# Shaping a minibinder against a Comamonadaceae transcriptional regulator

A phenylalanine projects from a helix of our target, a transcriptional regulator from Comamonadaceae, with a glutamine one turn away and a positively charged loop nearby. What should an 81-residue minibinder place against it?

Target sequence: MNTPHRAQPLDQVAYAIEIVGGAAALARSLNVTTQAVCFWRDGKRRLPESLGARIESATGGRVTRQSLWPDTWKEVWPELIPGTDKHPPALDQKAQAAIKNEVVEAAHA

Starting binder: SAAAAQARADRKERSAALEIIFDFWDKLEEGQPPDYDGLREALEIAERLRSQGSQSFPDIVKTLALDGITIESLIRDLRNA

Structure prediction before any mutation:
């Protein structure tokens, strides 16, 4: 019944459940049925992307939207792509900033 | 109590209906012949829960909605079978 093409990385959903203290606890946090959480854990149903930020928040960032949707998170949340999520795309859009970024990053290291 | 026992029984019926509906949906998505007799049985369970005012009916609706499935779409699929 469980098929990999429908599933999130199953260990990440199970990890979220463990962090929050059980499938029922996660279900309450997300305002869904415990059965829905069990379906996601077991790979029977696909976890909706709309719940990603809430799961991330509920786990204190230990389970992330990137780890839950490794193949598609960039399309769903382009603001999380490195170089775009803190400041305007100027850093990302300018090749000359690549040289300056190396200098800045070396100074921060 | 009798109310608690009824709620547990309703949740078991809800679980059975959801398993049947999701198995139907998976076969449909995989291009395998889906089980229309099973779907009819699951929708009869859902209708019984609804008519009895069971909280397990809106729980079915809510759980299906997470996957973009509505009772109406399932009835349409059954009607067109």
């Amino acid at each position: 019944m469980n098929t990999p093409h429908r599933a999130q990385p199953l260990d990440q959903v199970a990890y979220a459940i463990e962090i929050v203290g059980g499938a029922a606890a996660l279900a309450r946090s997300l305002n869904v049925t415990t059965q829905a959480v069990c379906f996601w854990r077991d790979g029977k149903r696909r976890l909706p992307e709309s719940l990603g930020a809430r799961i991330e928040s509920a786990t204190g960032g230990r389970v992330t939207r990137q780890s839950l949707w490794p193949d598609t998170w960039k399309e769903v949340w382009p603001e999380l792509i490195p170089g775009t999520d803190k400041h305007p795309p100027a850093l990302d859009q300018k090749a000359q900033a690549a040289i300056k970024n190396e200098v800045v990053e070396a100074a921060h290291a | 109590s009798a109310a608690a026992a009824q709620a547990r029984a309703d949740r078991k019926e809800r679980s059975a209906a959801l398993e049947i509906i999701f198995d139907f949906w998976d076969k449909l998505e995989e291009g395998q012949p889906p089980d229309y007799d099973g779907l009819r049985e699951a929708l009869e369970i859902a209708e019984r829960l609804r008519s009895q005012g069971s909280q397990s009916f809106p729980d079915i609706v809510k759980t299906l909605a997470l996957d973009g499935i509505t009772i109406e779409s399932l009835i349409r699929d059954l009607r067109n079978a």

All complexes here are modeled, and all binding outcomes are predicted from them rather than measured.

Initially, binder helix 1 reaches target Q35, F39, K44 and R45, while helix 3 meets target N31, V32, T33, W40 and R45. Each variant modifies the template, the best design so far. Residues belong to the binder unless marked as the target's.

## 1. R14M

Problem: What does R14M do in helix 1?

Solution: The predicted effect is strongly positive, and this variant becomes the template. Arginine's hydrogen bond to target Q35 gives way to methionine packing, which may suit that glutamine better. Elsewhere, T63 gains contact with target A36, and S15 loses its hydrogen bond to target Q35.

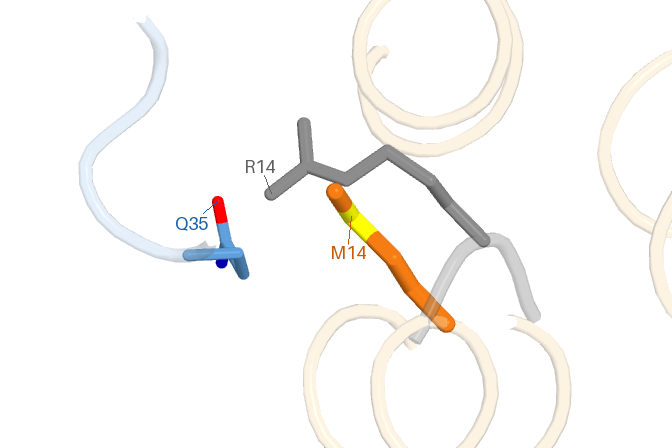
R14M beside target Q35, with the old side chain gray, the new one orange and target residues blue. Dashes in these pictures mark polar contacts in a single prediction; only those that persist from model to model count as bonds in the text.

## 2. R11I+F22L+D59N

Problem: How does R11I+F22L+D59N fare?

Solution: It scores far below the template. Position 11 still grazes target Q35, 22 still meets target F39 and R45, and 59 still touches target T33. Losing the aromatic ring may matter, but no swap is isolated.

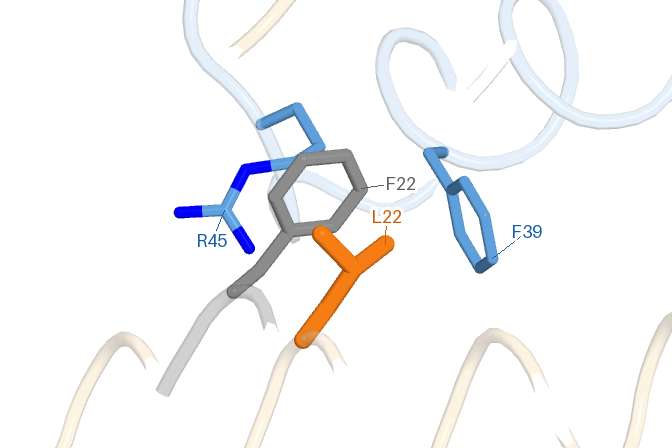
F22L beside target F39 and R45.

## 3. R11V+S51R+T63F

Problem: What about R11V+S51R+T63F?

Solution: It is predicted to be beneficial, and all three swaps carry forward. Position 63 trades a hydrogen bond to target T33 for broader packing across target Q35, A36, F39 and R45. The ring plausibly helps, though V11, skimming target Q35, or R51, off the interface, could contribute.

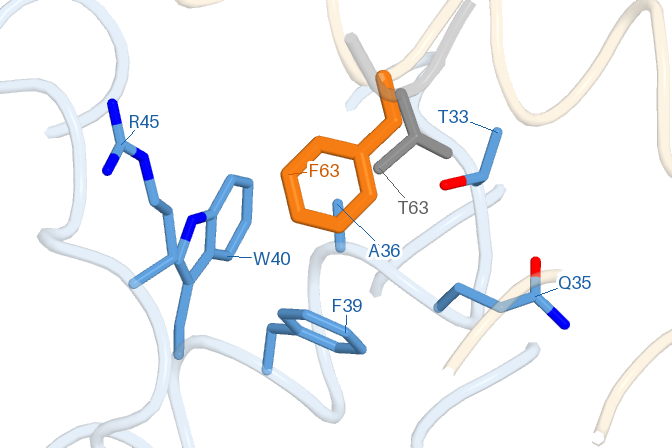
T63F among target T33, Q35, A36, F39, W40 and R45.

## 4. M14E

Problem: How does M14E compare?

Solution: The predicted effect is strongly negative. Methionine rests against target Q35, whereas the glutamate variant has no reliable modeled placement. Charge here may be costly in this particular template.

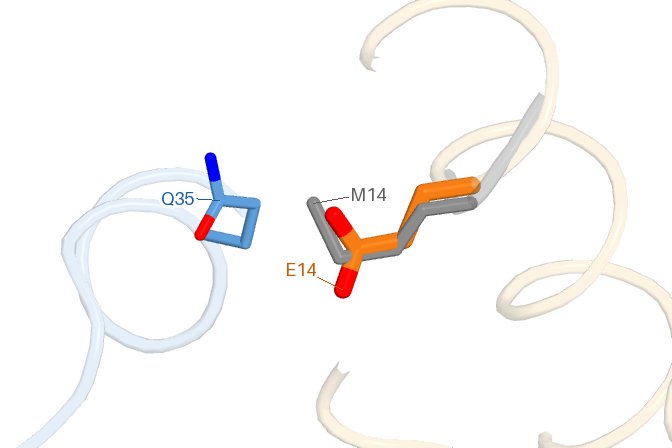
M14E near target Q35, overlaid on the template's pose.

## 5. R8E

Problem: What follows from the charge reversal R8E?

Solution: It is predicted to be roughly neutral, so the template stays. Neither side chain at this helix 1 position steadily touches the target.

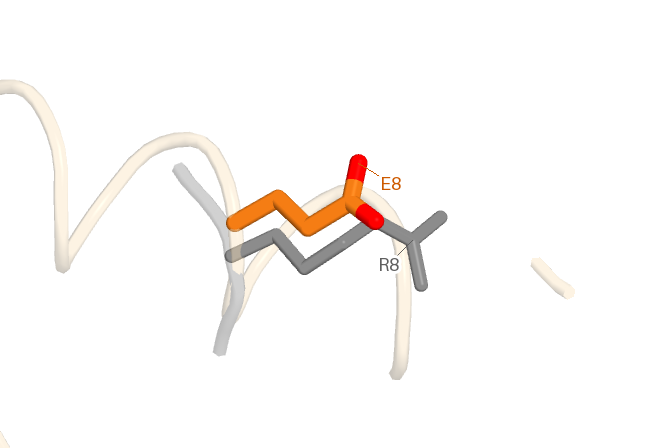
R8E, with no target residue close enough to draw.

## 6. F22Y

Problem: What does adding a hydroxyl through F22Y do?

Solution: This swap is predicted to be strongly deleterious. F22 lies against target F39 and R45, but tyrosine yields no dependable complex. Perhaps the hydroxyl lacks room or a hydrogen-bond partner.

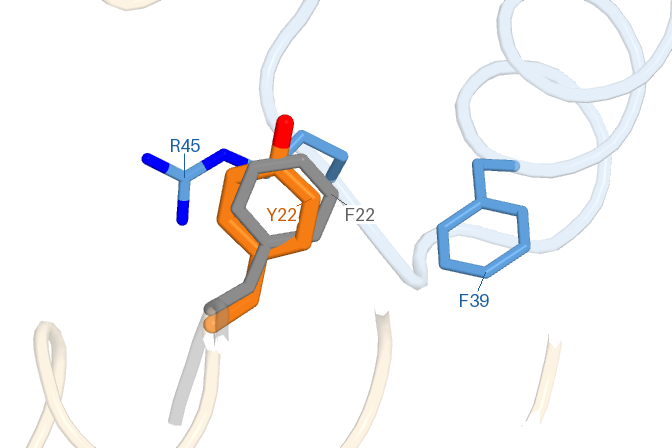
F22Y near target F39 and R45, overlaid on the template's pose.

## 7. F22Q

Problem: And F22Q?

Solution: It scores far below the template, with its placement uncertain. A flexible, polar amide probably cannot replace a flat, nonpolar ring against target F39 and R45.

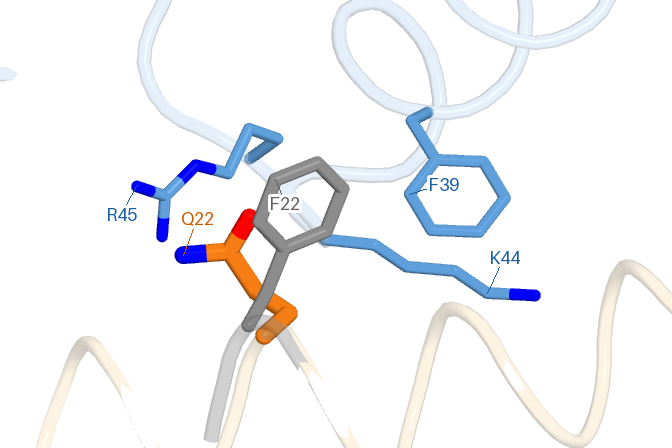
F22Q near target F39, K44 and R45, overlaid on the template's pose.

## 8. E19A+L66Q+D67E

Problem: Where does E19A+L66Q+D67E land?

Solution: The variant scores far below the template and has no convincing pose. Alanine cannot keep E19's salt bridge to target K44, and glutamine puts polarity where L66 meets target V32 and W40. Either could hurt. D67E retains the charge that pairs with target R45, but its share is unknown.

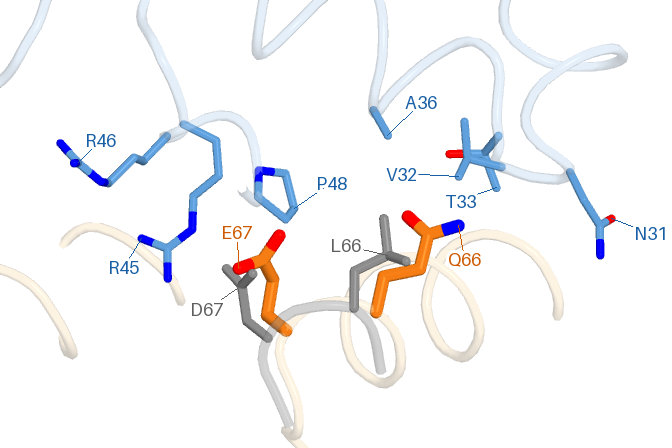
L66Q+D67E near target V32 and R45, overlaid on the template's pose.

## 9. A2E+F57Y+F63T

Problem: What happens with A2E+F57Y+F63T?

Solution: The predicted effect is about neutral, and the template stands. Threonine gives up the ring's broad packing but restores the hydrogen bond to target T33. That bond may compensate, as may E2 or Y57, although neither steadily contacts the target.

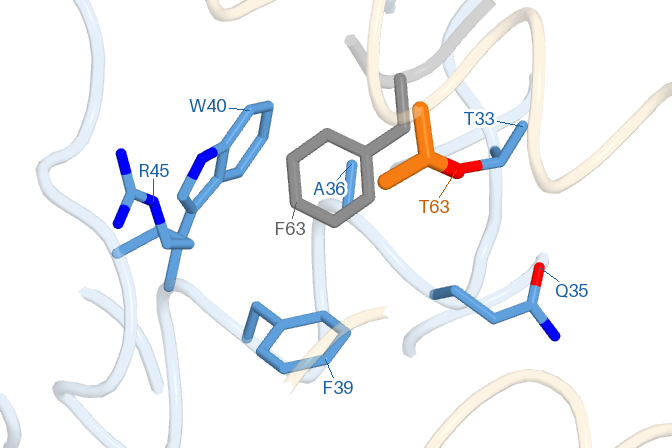
F63T among target T33, Q35, A36, F39, W40 and R45.

## 10. F57Y+D67E

Problem: How does F57Y+D67E, in helix 3, perform?

Solution: It scores above the template and replaces it. E67 keeps the salt bridge to target R45 and adds packing there, plausibly through its extra methylene. Y57 stays off the interface, but the two effects cannot be separated.

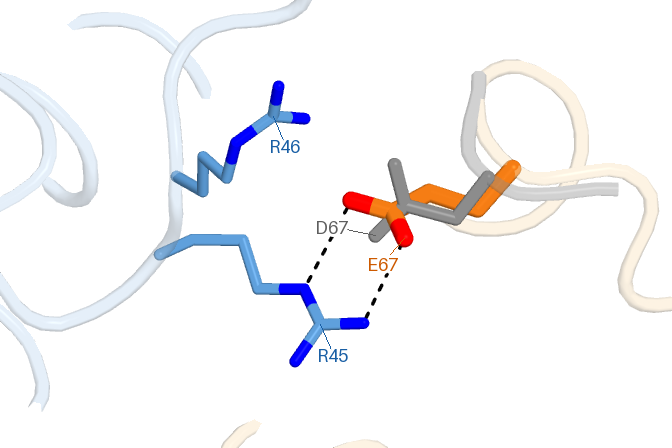
D67E beside target R45 and R46.

## 11. E13A+M14E+V61E

Problem: What should we expect from E13A+M14E+V61E?

Solution: The combination is predicted to be strongly deleterious, with no trustworthy pose. Of the replaced residues, only M14 steadily touches the target, at Q35. The other swaps might disturb the binder's own fold.

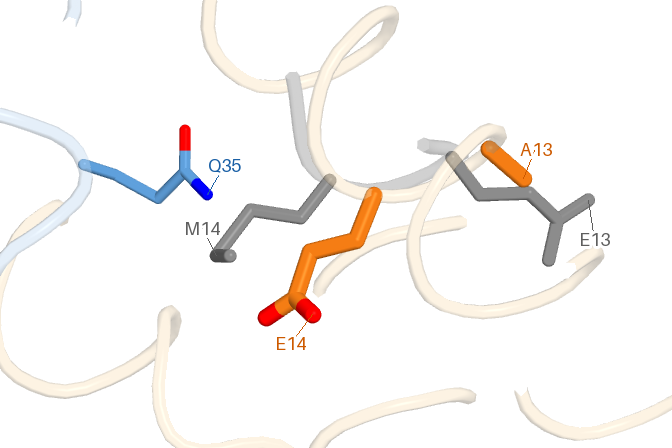
E13A+M14E near target Q35, overlaid on the template's pose.

## 12. A4E+M14E

Problem: And from A4E+M14E?

Solution: The predicted effect is strongly negative, and the binder's placement is unresolved. A4 has no steady target contact, so suspicion falls on replacing the methionine against target Q35.

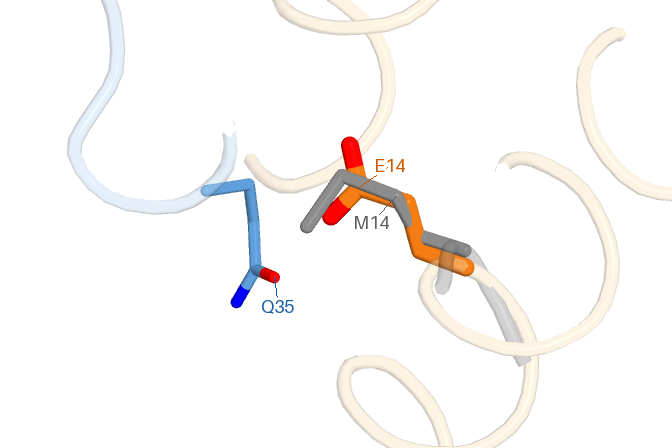
M14E near target Q35, overlaid on the template's pose.

## 13. M14E+E44R+I75E

Problem: What about M14E+E44R+I75E?

Solution: The predicted effect is positive, giving a new template. E14 rests against target Q35 as methionine does, while binder R44 (helix 2) and E75 (helix 4) make no steady target contact. The contacts do not explain why glutamate is now tolerated; its effect apparently depends on the rest of the binder.

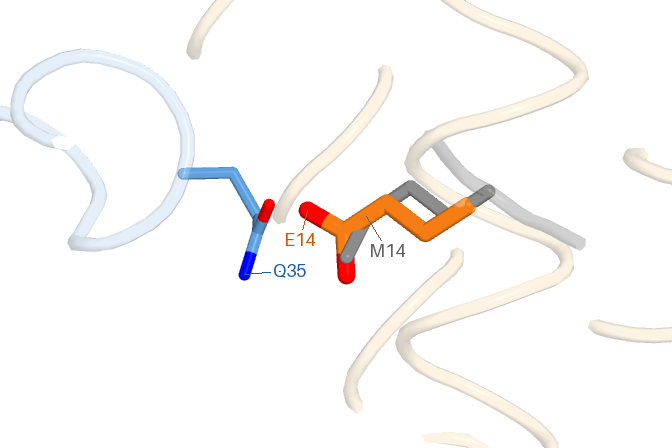
M14E beside target Q35.

## 14. V11R+F63T+E75V

Problem: How does V11R+F63T+E75V compare?

Solution: It scores below the template. T63 regains its hydrogen bond to target T33 but loses the ring's contacts with target Q35, F39 and R45, and S15 loses a hydrogen bond to target Q35. Reduced packing is a plausible cause, though the peripheral swaps at 11 and 75 may contribute.

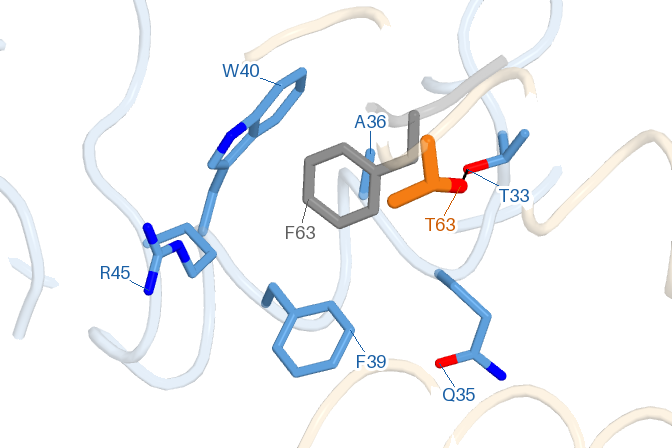
F63T among target T33, Q35, A36, F39, W40 and R45.

## 15. F22Y

Problem: What does F22Y do in the current template?

Solution: It is again predicted to be strongly deleterious, leaving no credible pose. Two backgrounds now suggest that the space beside target F39 and R45 disfavors the hydroxyl.

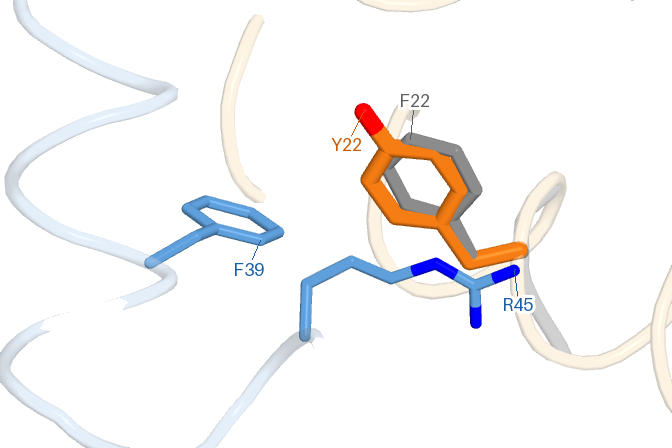
F22Y near target F39 and R45, overlaid on the template's pose.

## 16. L18W

Problem: What comes of L18W in helix 1?

Solution: This variant scores far below the template. Leucine sits against target F39, whereas the tryptophan variant cannot be placed reliably. The indole is probably too bulky.

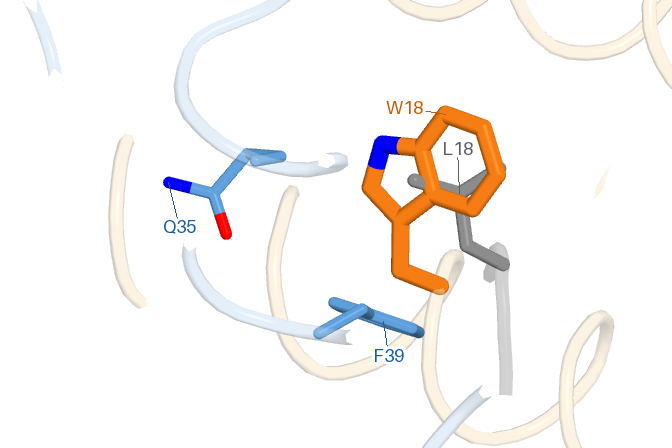
L18W near target Q35 and F39, overlaid on the template's pose.

## 17. S15N+F63V+E67Y

Problem: How does S15N+F63V+E67Y fare?

Solution: The predicted effect is strongly negative. N15 only brushes target Q35 and F39, and V63 reaches just target T33 and A36. Y67 gains hydrogen bonds to target W40 and the target R46 backbone but forfeits the salt bridge to target R45. The combined losses seemingly outweigh the new bonds.

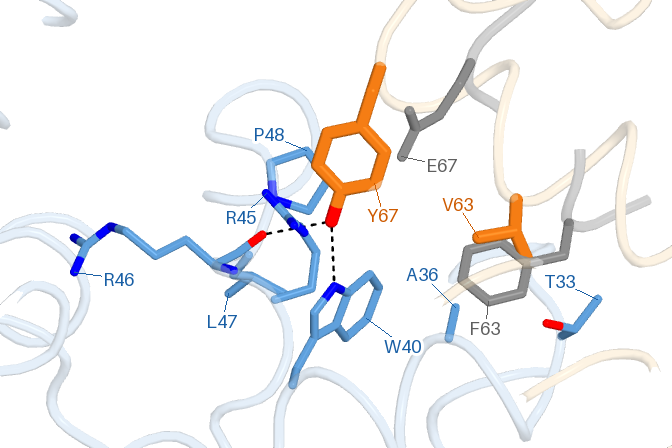
F63V+E67Y near target T33, A36, W40, R45, R46 and P48.

## 18. L18I+D59S+K62L

Problem: Where does L18I+D59S+K62L land?

Solution: It scores far below the template, without a settled pose. In the template, L18 meets target F39, D59 touches target T33, and K62 hydrogen-bonds to target N31. Leucine's side chain cannot make that bond, but any of the swaps could be responsible.

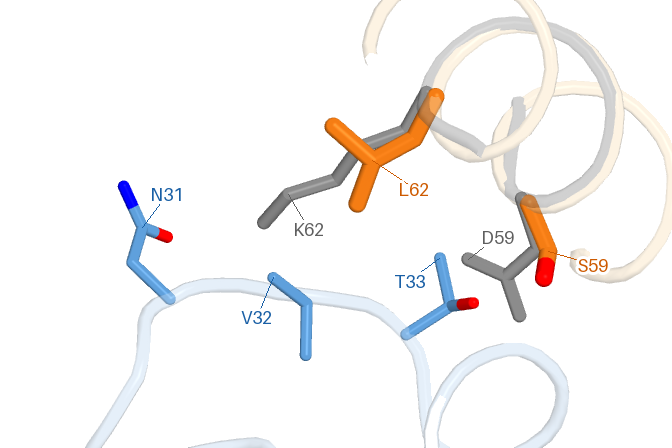
D59S+K62L near target N31, V32 and T33, overlaid on the template's pose.

## What this target wants

Variant 13 is the overall best and scores far above the start, with a confidently modeled interface. Relative to the start, it carries R11V+R14E+E44R+S51R+F57Y+T63F+D67E+I75E.

Final binder: SAAAAQARADVKEESAALEIIFDFWDKLEEGQPPDYDGLREALRIAERLRRQGSQSYPDIVKFLALEGITIESLERDLRNA

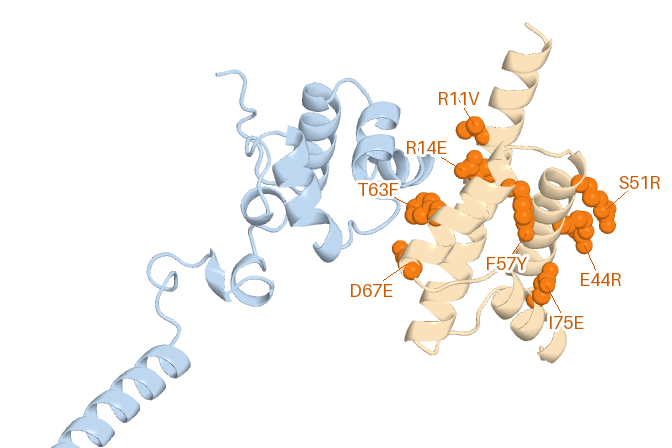
The final complex, with the target pale blue, the binder pale orange and side chains that differ from the start as orange spheres.

The predictions favor surrounding target F39 with nonpolar side chains: leucine at 18 and phenylalanine at 22 and 63. The case for F63 is softer, since it never changes alone and one threonine variant is neutral.

Around this center, the favored designs keep acids facing the basic loop: E19 against target K44, and E67 and the untested D26 against target R45. They also keep small, polar S15 at target Q35, D59 at target T33, K62 at target N31, and nonpolar L66 at target V32 and W40, though none is tested alone. At 14, methionine is strongly preferred to arginine, while glutamate is tolerated in only one combination.

The predictions argue against tyrosine or glutamine at 22, tryptophan at 18, and combinations that sacrifice both nonpolar packing and a salt bridge.